The target is a LuxR C-terminal-related transcriptional regulator from an unclassified Streptomyces, and the sequence used here may be just one domain of it.

Target sequence: MWARAIFDLYWDRATPWPALARAAGSAVTSARQREILHELEAGYSQQQAARRLGLAERTVTKELAELRSELRARTLYQVMAWWGRSTERQLP

Starting design, a 74-residue minibinder: MSYRELYEEVKSKVEELLEKHPDNEELQEIYSDAESEVKDIEKRPSPPRFLIVMLKMSLKEALEQLDEIEKRLN

The site on the target combines helical residues, including L40, E41, L76, Y77, Q78, M80, A81 and R85, with neighboring loops that carry R74 and T75, among others. The binder's helix 2 presents the acidic E29, D33, E37 and D40, along with I41, while its helix 3 presents the hydrophobic F50, L51, M54 and L55.

All structures here, and all gains or losses of binding, are computed rather than measured. Each trial alters the best design so far, called the parent, and is compared with it. Substitutions are always in the binder.

Trial 1. What does E37Q do to affinity for the target?

Prediction: It lowers it. In the parent, E37 on helix 2 hydrogen-bonds to target T75 and Q78 and rests against both, as well as Y77. Glutamine keeps the T75 and Y77 contacts but lets go of Q78. Since the two side chains are nearly the same size, the carboxylate seems to be what suits this spot.

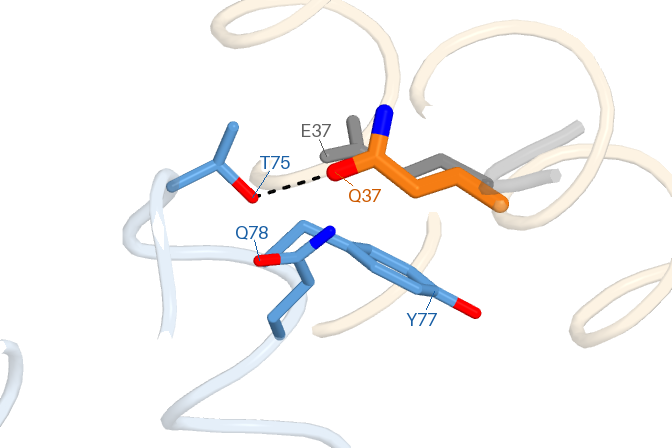
E37Q beside target T75, Y77 and Q78, with the old side chain in gray, the new one in orange and target residues in blue. In every panel, a dashed line is a polar contact in that particular model; the text counts only contacts that most of the models share.

Trial 2. Does D33E cost us anything in binding to the target?

Prediction: Yes, binding weakens. On helix 2, either acid forms a salt bridge with target R74 and a hydrogen bond with Q78. However, binder E37 no longer nestles against Q78, so the extra methylene at position 33 may disturb the fit one turn away.

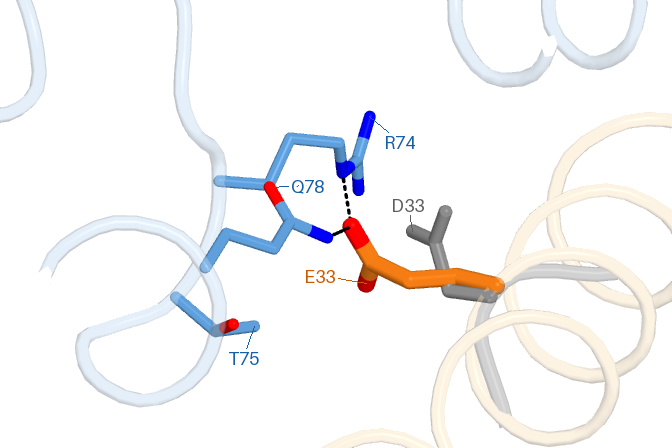
D33E with target R74, T75 and Q78, the parent overlaid on the variant's pose.

Trial 3. If the R44I variant were made, would it lose grip on the target?

Prediction: Yes, its grip would loosen greatly. R44 lies in a binder loop near target R85, and removing one of two neighboring positive charges might seem helpful. Yet the variant has no reliable bound structure, and the parent's contacts do not explain the loss.

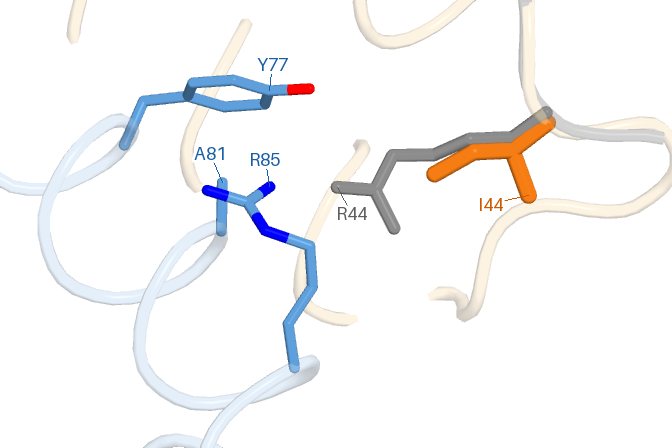
R44I overlaid on the parent's pose, with target Y77, A81 and R85.

Trial 4. Would L51Y together with S58T hurt how this binder sticks to the target?

Prediction: Yes, it should hurt badly. Both positions are on helix 3, where L51 fits against target Y77, M80 and A81, and S58 only grazes T75 and Y77. The variant cannot be placed with confidence. Tyrosine may be too bulky for the leucine's space, but the two substitutions cannot be judged separately.

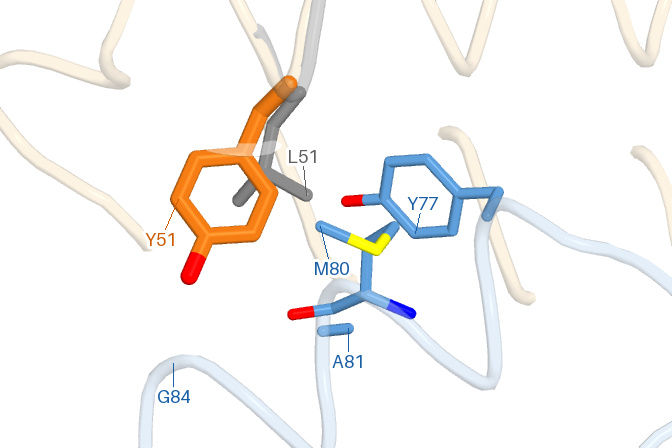
L51Y overlaid on the parent's pose, with target Y77, M80, A81 and G84.

Trial 5. Would D40N help or hurt the interaction with the target?

Prediction: It would hurt a great deal. D40 on helix 2 touches target Y77 and hydrogen-bonds to it, whereas the asparagine variant's position on the target is uncertain. An amide keeps the shape but is neutral and a weaker hydrogen-bond acceptor, which suggests that the charge matters.

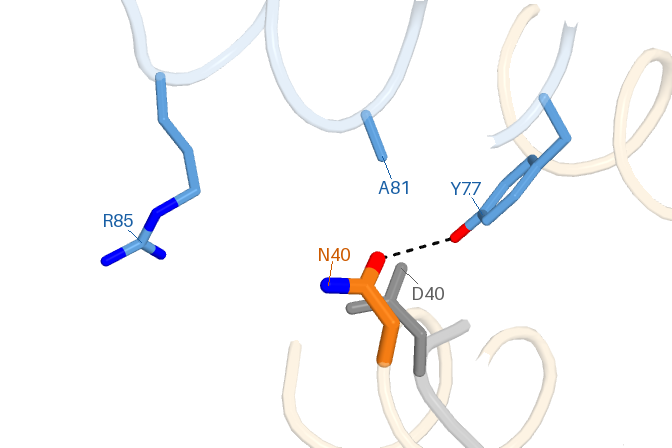
D40N with target Y77, A81 and R85.

Trial 6. What do R44H and F50V together do to affinity?

Prediction: They lower it sharply. The parent's loop residue R44 is near target R85, and F50 on helix 3 lies against target E41 and M80. No dependable complex emerges for the variant. Valine could leave much of the ring's space empty, although trial 3 suggests that losing the arginine might be enough.

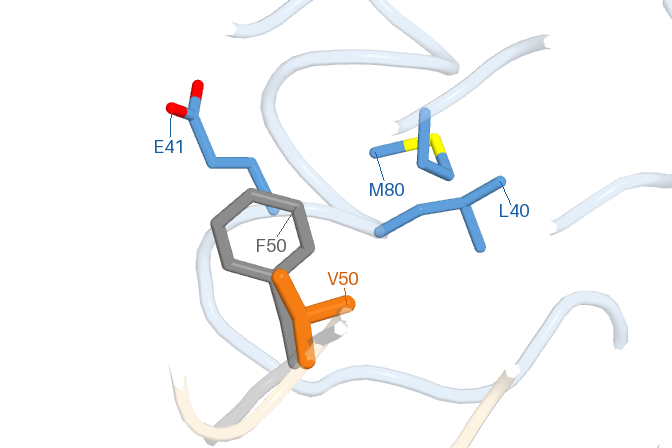
F50V with target L40, E41 and M80.

Trial 7. Does E37N cost us any binding?

Prediction: Yes, some binding is lost. Asparagine still hydrogen-bonds to target T75 and Q78, but fits closely only against Y77. Nearby, binder D33 picks up contact with T75 and loses its hydrogen bond to Q78. A shorter, neutral side chain apparently cannot support the whole polar network, even with its own hydrogen bonds intact.

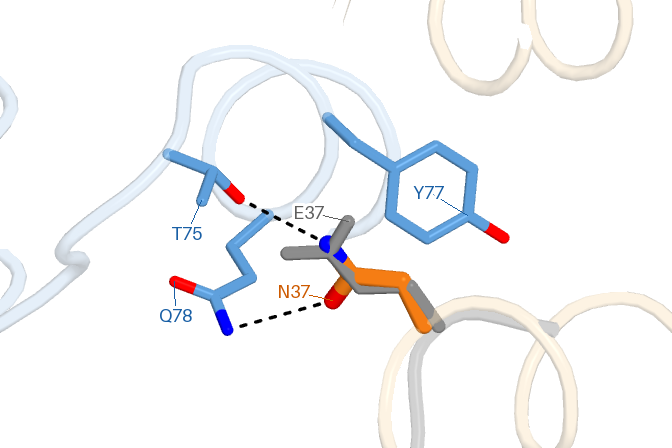
E37N with target T75, Y77 and Q78.

Trial 8. If a variant with E29Q and L51I were made, would it lose grip?

Prediction: Yes, its grip would be far looser. In the parent, E29 on helix 2 forms a salt bridge with target R74, and L51 meets Y77, M80 and A81. The variant's contacts are too uncertain to read. Glutamine cannot form that salt bridge, and isoleucine branches closer to the backbone than leucine, so either could contribute.

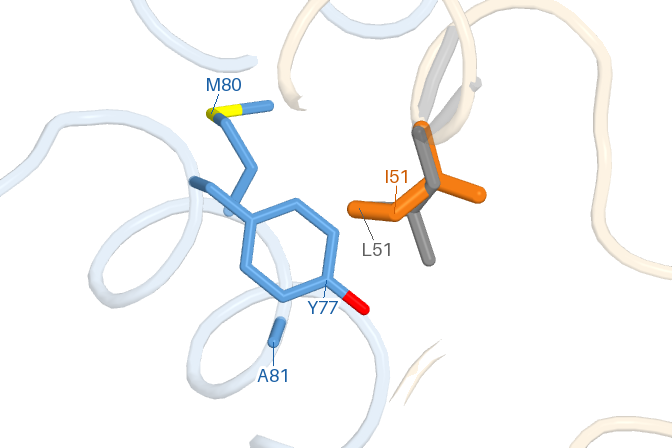
L51I with target Y77, M80 and A81.

Trial 9. Would E37P with F50M hurt how the binder sticks?

Prediction: Yes, severely. No convincing bound arrangement is found. Proline cannot reproduce E37's hydrogen bonds to target T75 and Q78 and may distort helix 2, while methionine replaces the flat ring against target E41 and M80 with a flexible chain. Their shares of the loss are unknown.

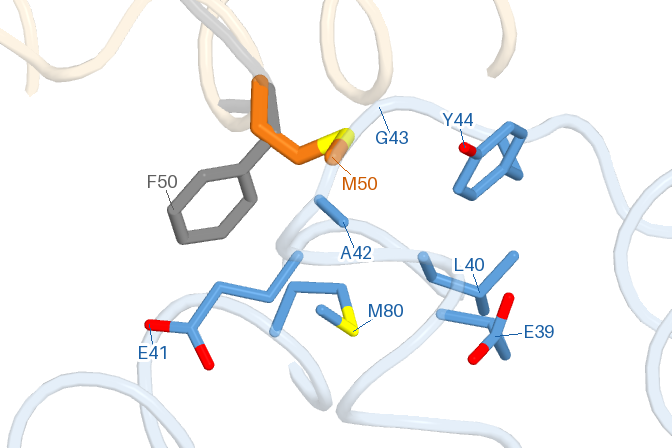
F50M overlaid on the parent's pose, with target E39 through Y44 and M80.

Trial 10. Would E37M with L55F help or hurt the interaction?

Prediction: The pair would hurt greatly. Methionine has roughly glutamate's reach but lacks its oxygens for target T75 and Q78. On helix 3, L55 touches target Y77, where phenylalanine might cause crowding. With no trustworthy structure for the variant, both explanations remain tentative.

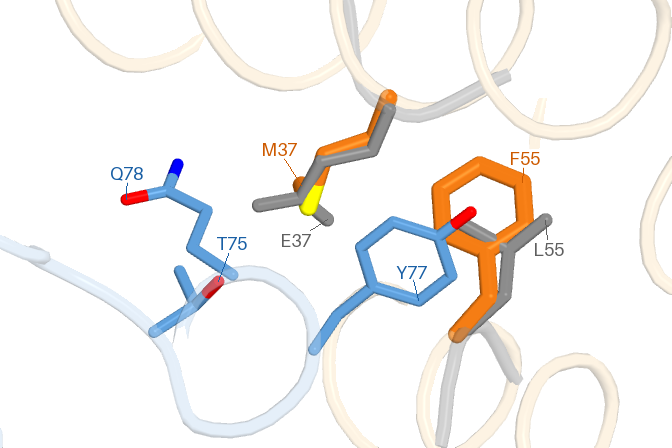
E37M and L55F overlaid on the parent's pose, with target T75, Y77 and Q78.

Trial 11. What does D33F do to affinity?

Prediction: It lowers it steeply. Phenylalanine can supply neither the aspartate's salt bridge to target R74 nor its hydrogen bond to Q78, and the variant has no well-defined placement. Aromatic rings can stack on arginine, but that appears to be no replacement for charge pairing here.

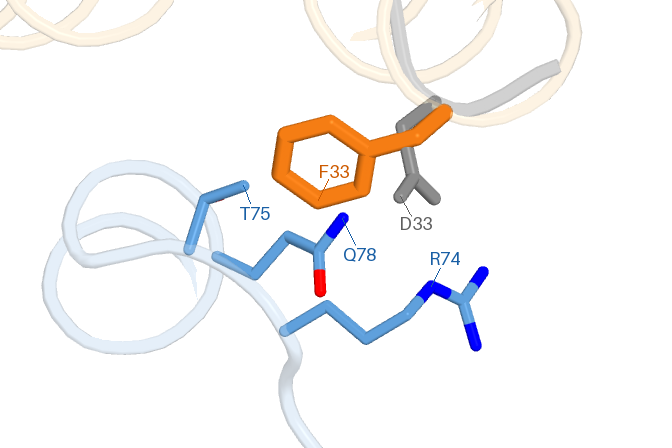
D33F overlaid on the parent's pose, with target R74, T75 and Q78.

Trial 12. Do V14I and M54P together cost us anything in binding?

Prediction: Yes, binding drops. Position 14 on helix 1 has no lasting target contact before or after. M54 on helix 3 reaches target L40, L76, Y77 and M80, of which proline keeps only L76 and M80. Binder F50 gains contact with target G84, and binder S58 now meets T75 and hydrogen-bonds to the Y77 backbone, while binder E37 loses its close fit against Q78. Proline's smaller surface and strain on the helix plausibly outweigh the gains, though V14I may play a part.

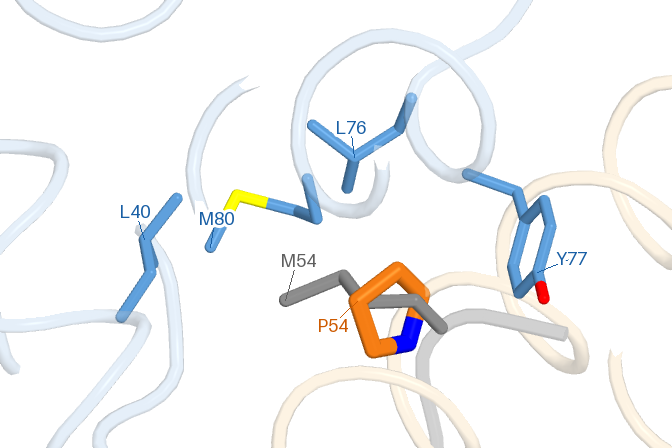
M54P with target L40, L76, Y77 and M80.

Trial 13. If the V53K variant were made, would it lose grip on the target?

Prediction: No, its grip would tighten. V53 on helix 3 makes no consistent contact with the target, whereas lysine hydrogen-bonds to the backbone of target G43. Its length and terminal amino group probably let it reach a loop that valine cannot. V53K is carried forward, replacing the starting design as the parent.

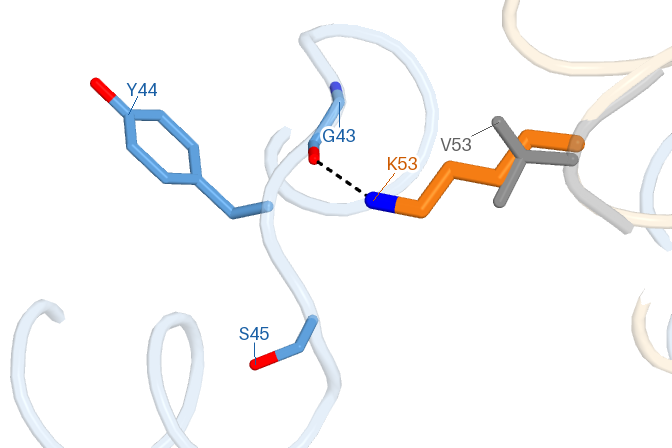
V53K with target G43, Y44 and S45.

Trial 14. Would E37I hurt how this binder sticks?

Prediction: Yes, it should hurt a lot. Isoleucine's side chain cannot hydrogen-bond to target T75 or Q78 as glutamate does, and no reliable complex is obtained. Together with the milder losses for glutamine and asparagine, this suggests that the position needs polarity and does best with a carboxylate.

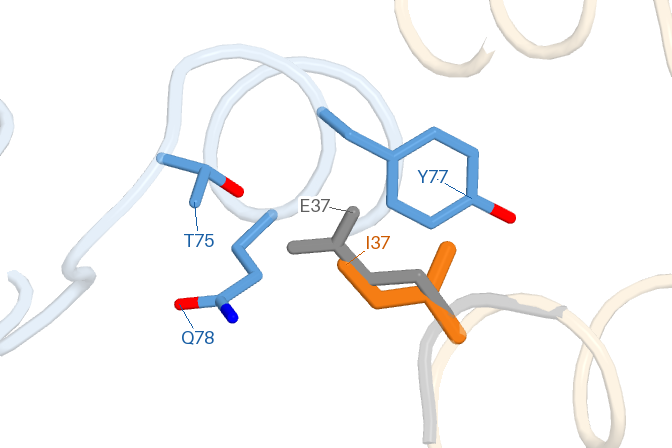
E37I overlaid on the parent's pose, with target T75, Y77 and Q78.

Trial 15. Would L51I with S58A help or hurt the interaction?

Prediction: It would hurt severely. The pair reshapes the side chain facing target Y77, M80 and A81 and removes a hydroxyl near T75 and Y77, leaving the bound structure unresolved. L51I also features in trial 8, which hints that leucine's shape matters, but neither trial isolates it.

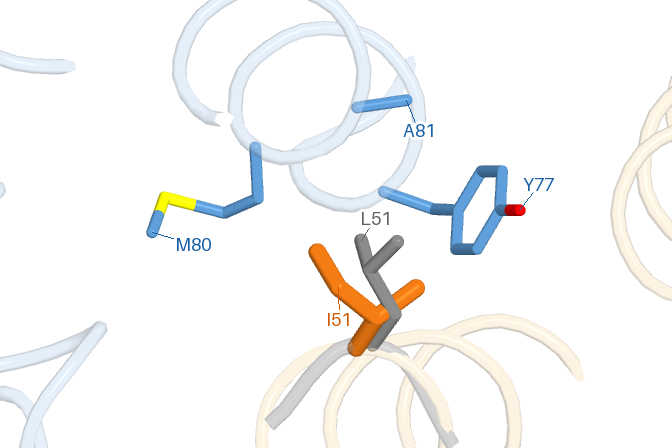
L51I overlaid on the parent's pose, with target Y77, M80 and A81.

Trial 16. What does F50Y do to affinity for the target?

Prediction: It raises it. Tyrosine preserves the ring's contacts with target E41 and M80, with no hydrogen bond evident for the added hydroxyl. Elsewhere, binder D40 gains a salt bridge to target R85, and binder M54 regains contact with target L40. The benefit may therefore come from a small resettling of the interface. F50Y joins V53K in the parent.

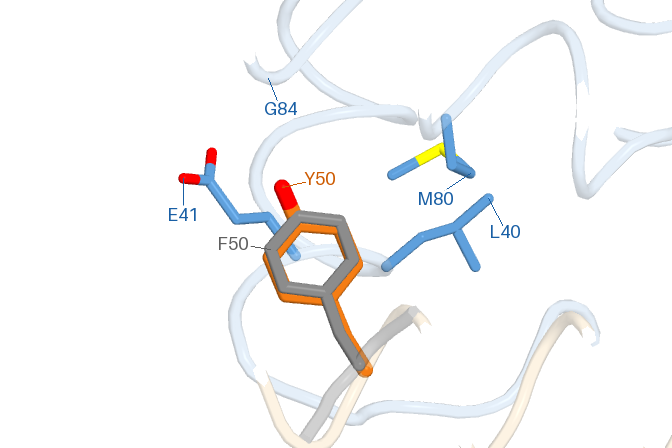
F50Y with target L40, E41, M80 and G84.

Trial 17. Does L55A cost us any binding?

Prediction: Yes, a great deal is lost. Alanine still touches target Y77, as leucine does, but contacts on helix 2 suffer. Binder E29 loses its salt bridge to target R74, and E37 loses both its hydrogen bond and its close fit to target Q78. Bulk at position 55 may brace the binder at the angle those polar contacts require.

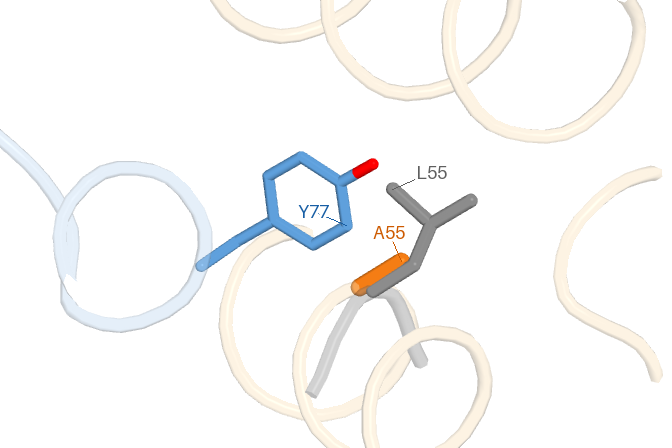
L55A with target Y77.

Trial 18. If a variant with M54Y and L55I were made, would it lose grip?

Prediction: No, it would hold more tightly. Tyrosine at 54 keeps methionine's contacts with target L76, Y77 and M80, though not L40, and isoleucine at 55 stays against Y77. No new partner explains the gain. A broad, rigid ring beside a branched side chain may simply fit this hydrophobic surface better, but neither can be credited alone. Both substitutions are carried forward.

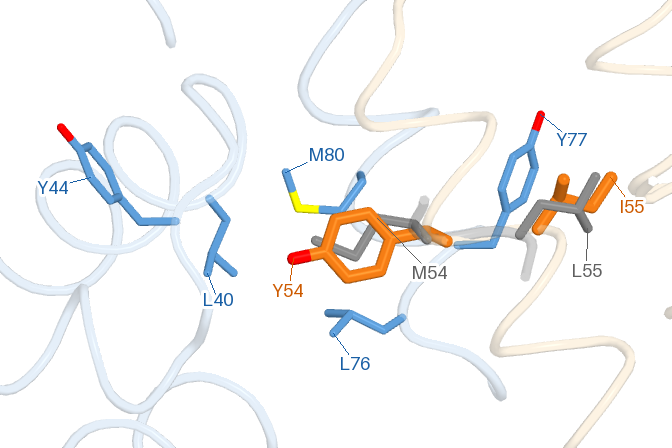
M54Y and L55I with target L40, Y44, L76, Y77 and M80.

The best design overall carries F50Y, V53K, M54Y and L55I, and is predicted to bind far better than the starting design.

Final sequence: MSYRELYEEVKSKVEELLEKHPDNEELQEIYSDAESEVKDIEKRPSPPRYLIKYIKMSLKEALEQLDEIEKRLN

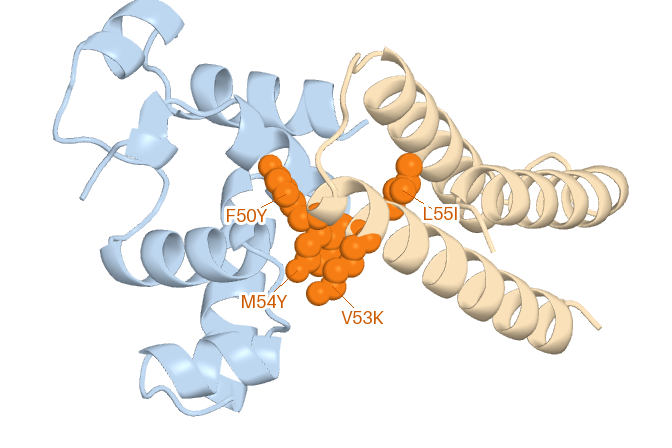
The whole final complex, with the target in pale blue, the binder in pale orange and the side chains that differ from the start as orange spheres.

The predictions favor a binder that surrounds target Y77, with acidic side chains from helix 2 and hydrophobic ones from helix 3. On helix 2, they favor aspartate at 33 for target R74 and Q78, glutamate at 37 for T75 and Q78, and aspartate at 40 for Y77 and R85. Length and charge both appear to count, since even D33E, E37Q and D40N weaken predicted binding. Binder I41 also meets Y77, including through a backbone hydrogen bond, but is untested. Arginine is the safest choice at binder position 44, despite the positive charge nearby.

On helix 3, the predictions favor tyrosine at 50 against target E41 and M80, leucine at 51 against Y77, M80 and A81, and the pairing of tyrosine at 54 with isoleucine at 55 over L76, Y77 and M80. Lysine at 53 is favored too, although its bond to target G43, like binder E29's salt bridge, is not among the final design's main contacts. The computed outcomes argue against neutralizing the three central acids, making them or R44 hydrophobic, and shrinking position 55 to alanine. On the weaker evidence of paired substitutions, they also discourage reshaping L51 or putting proline in either contact helix.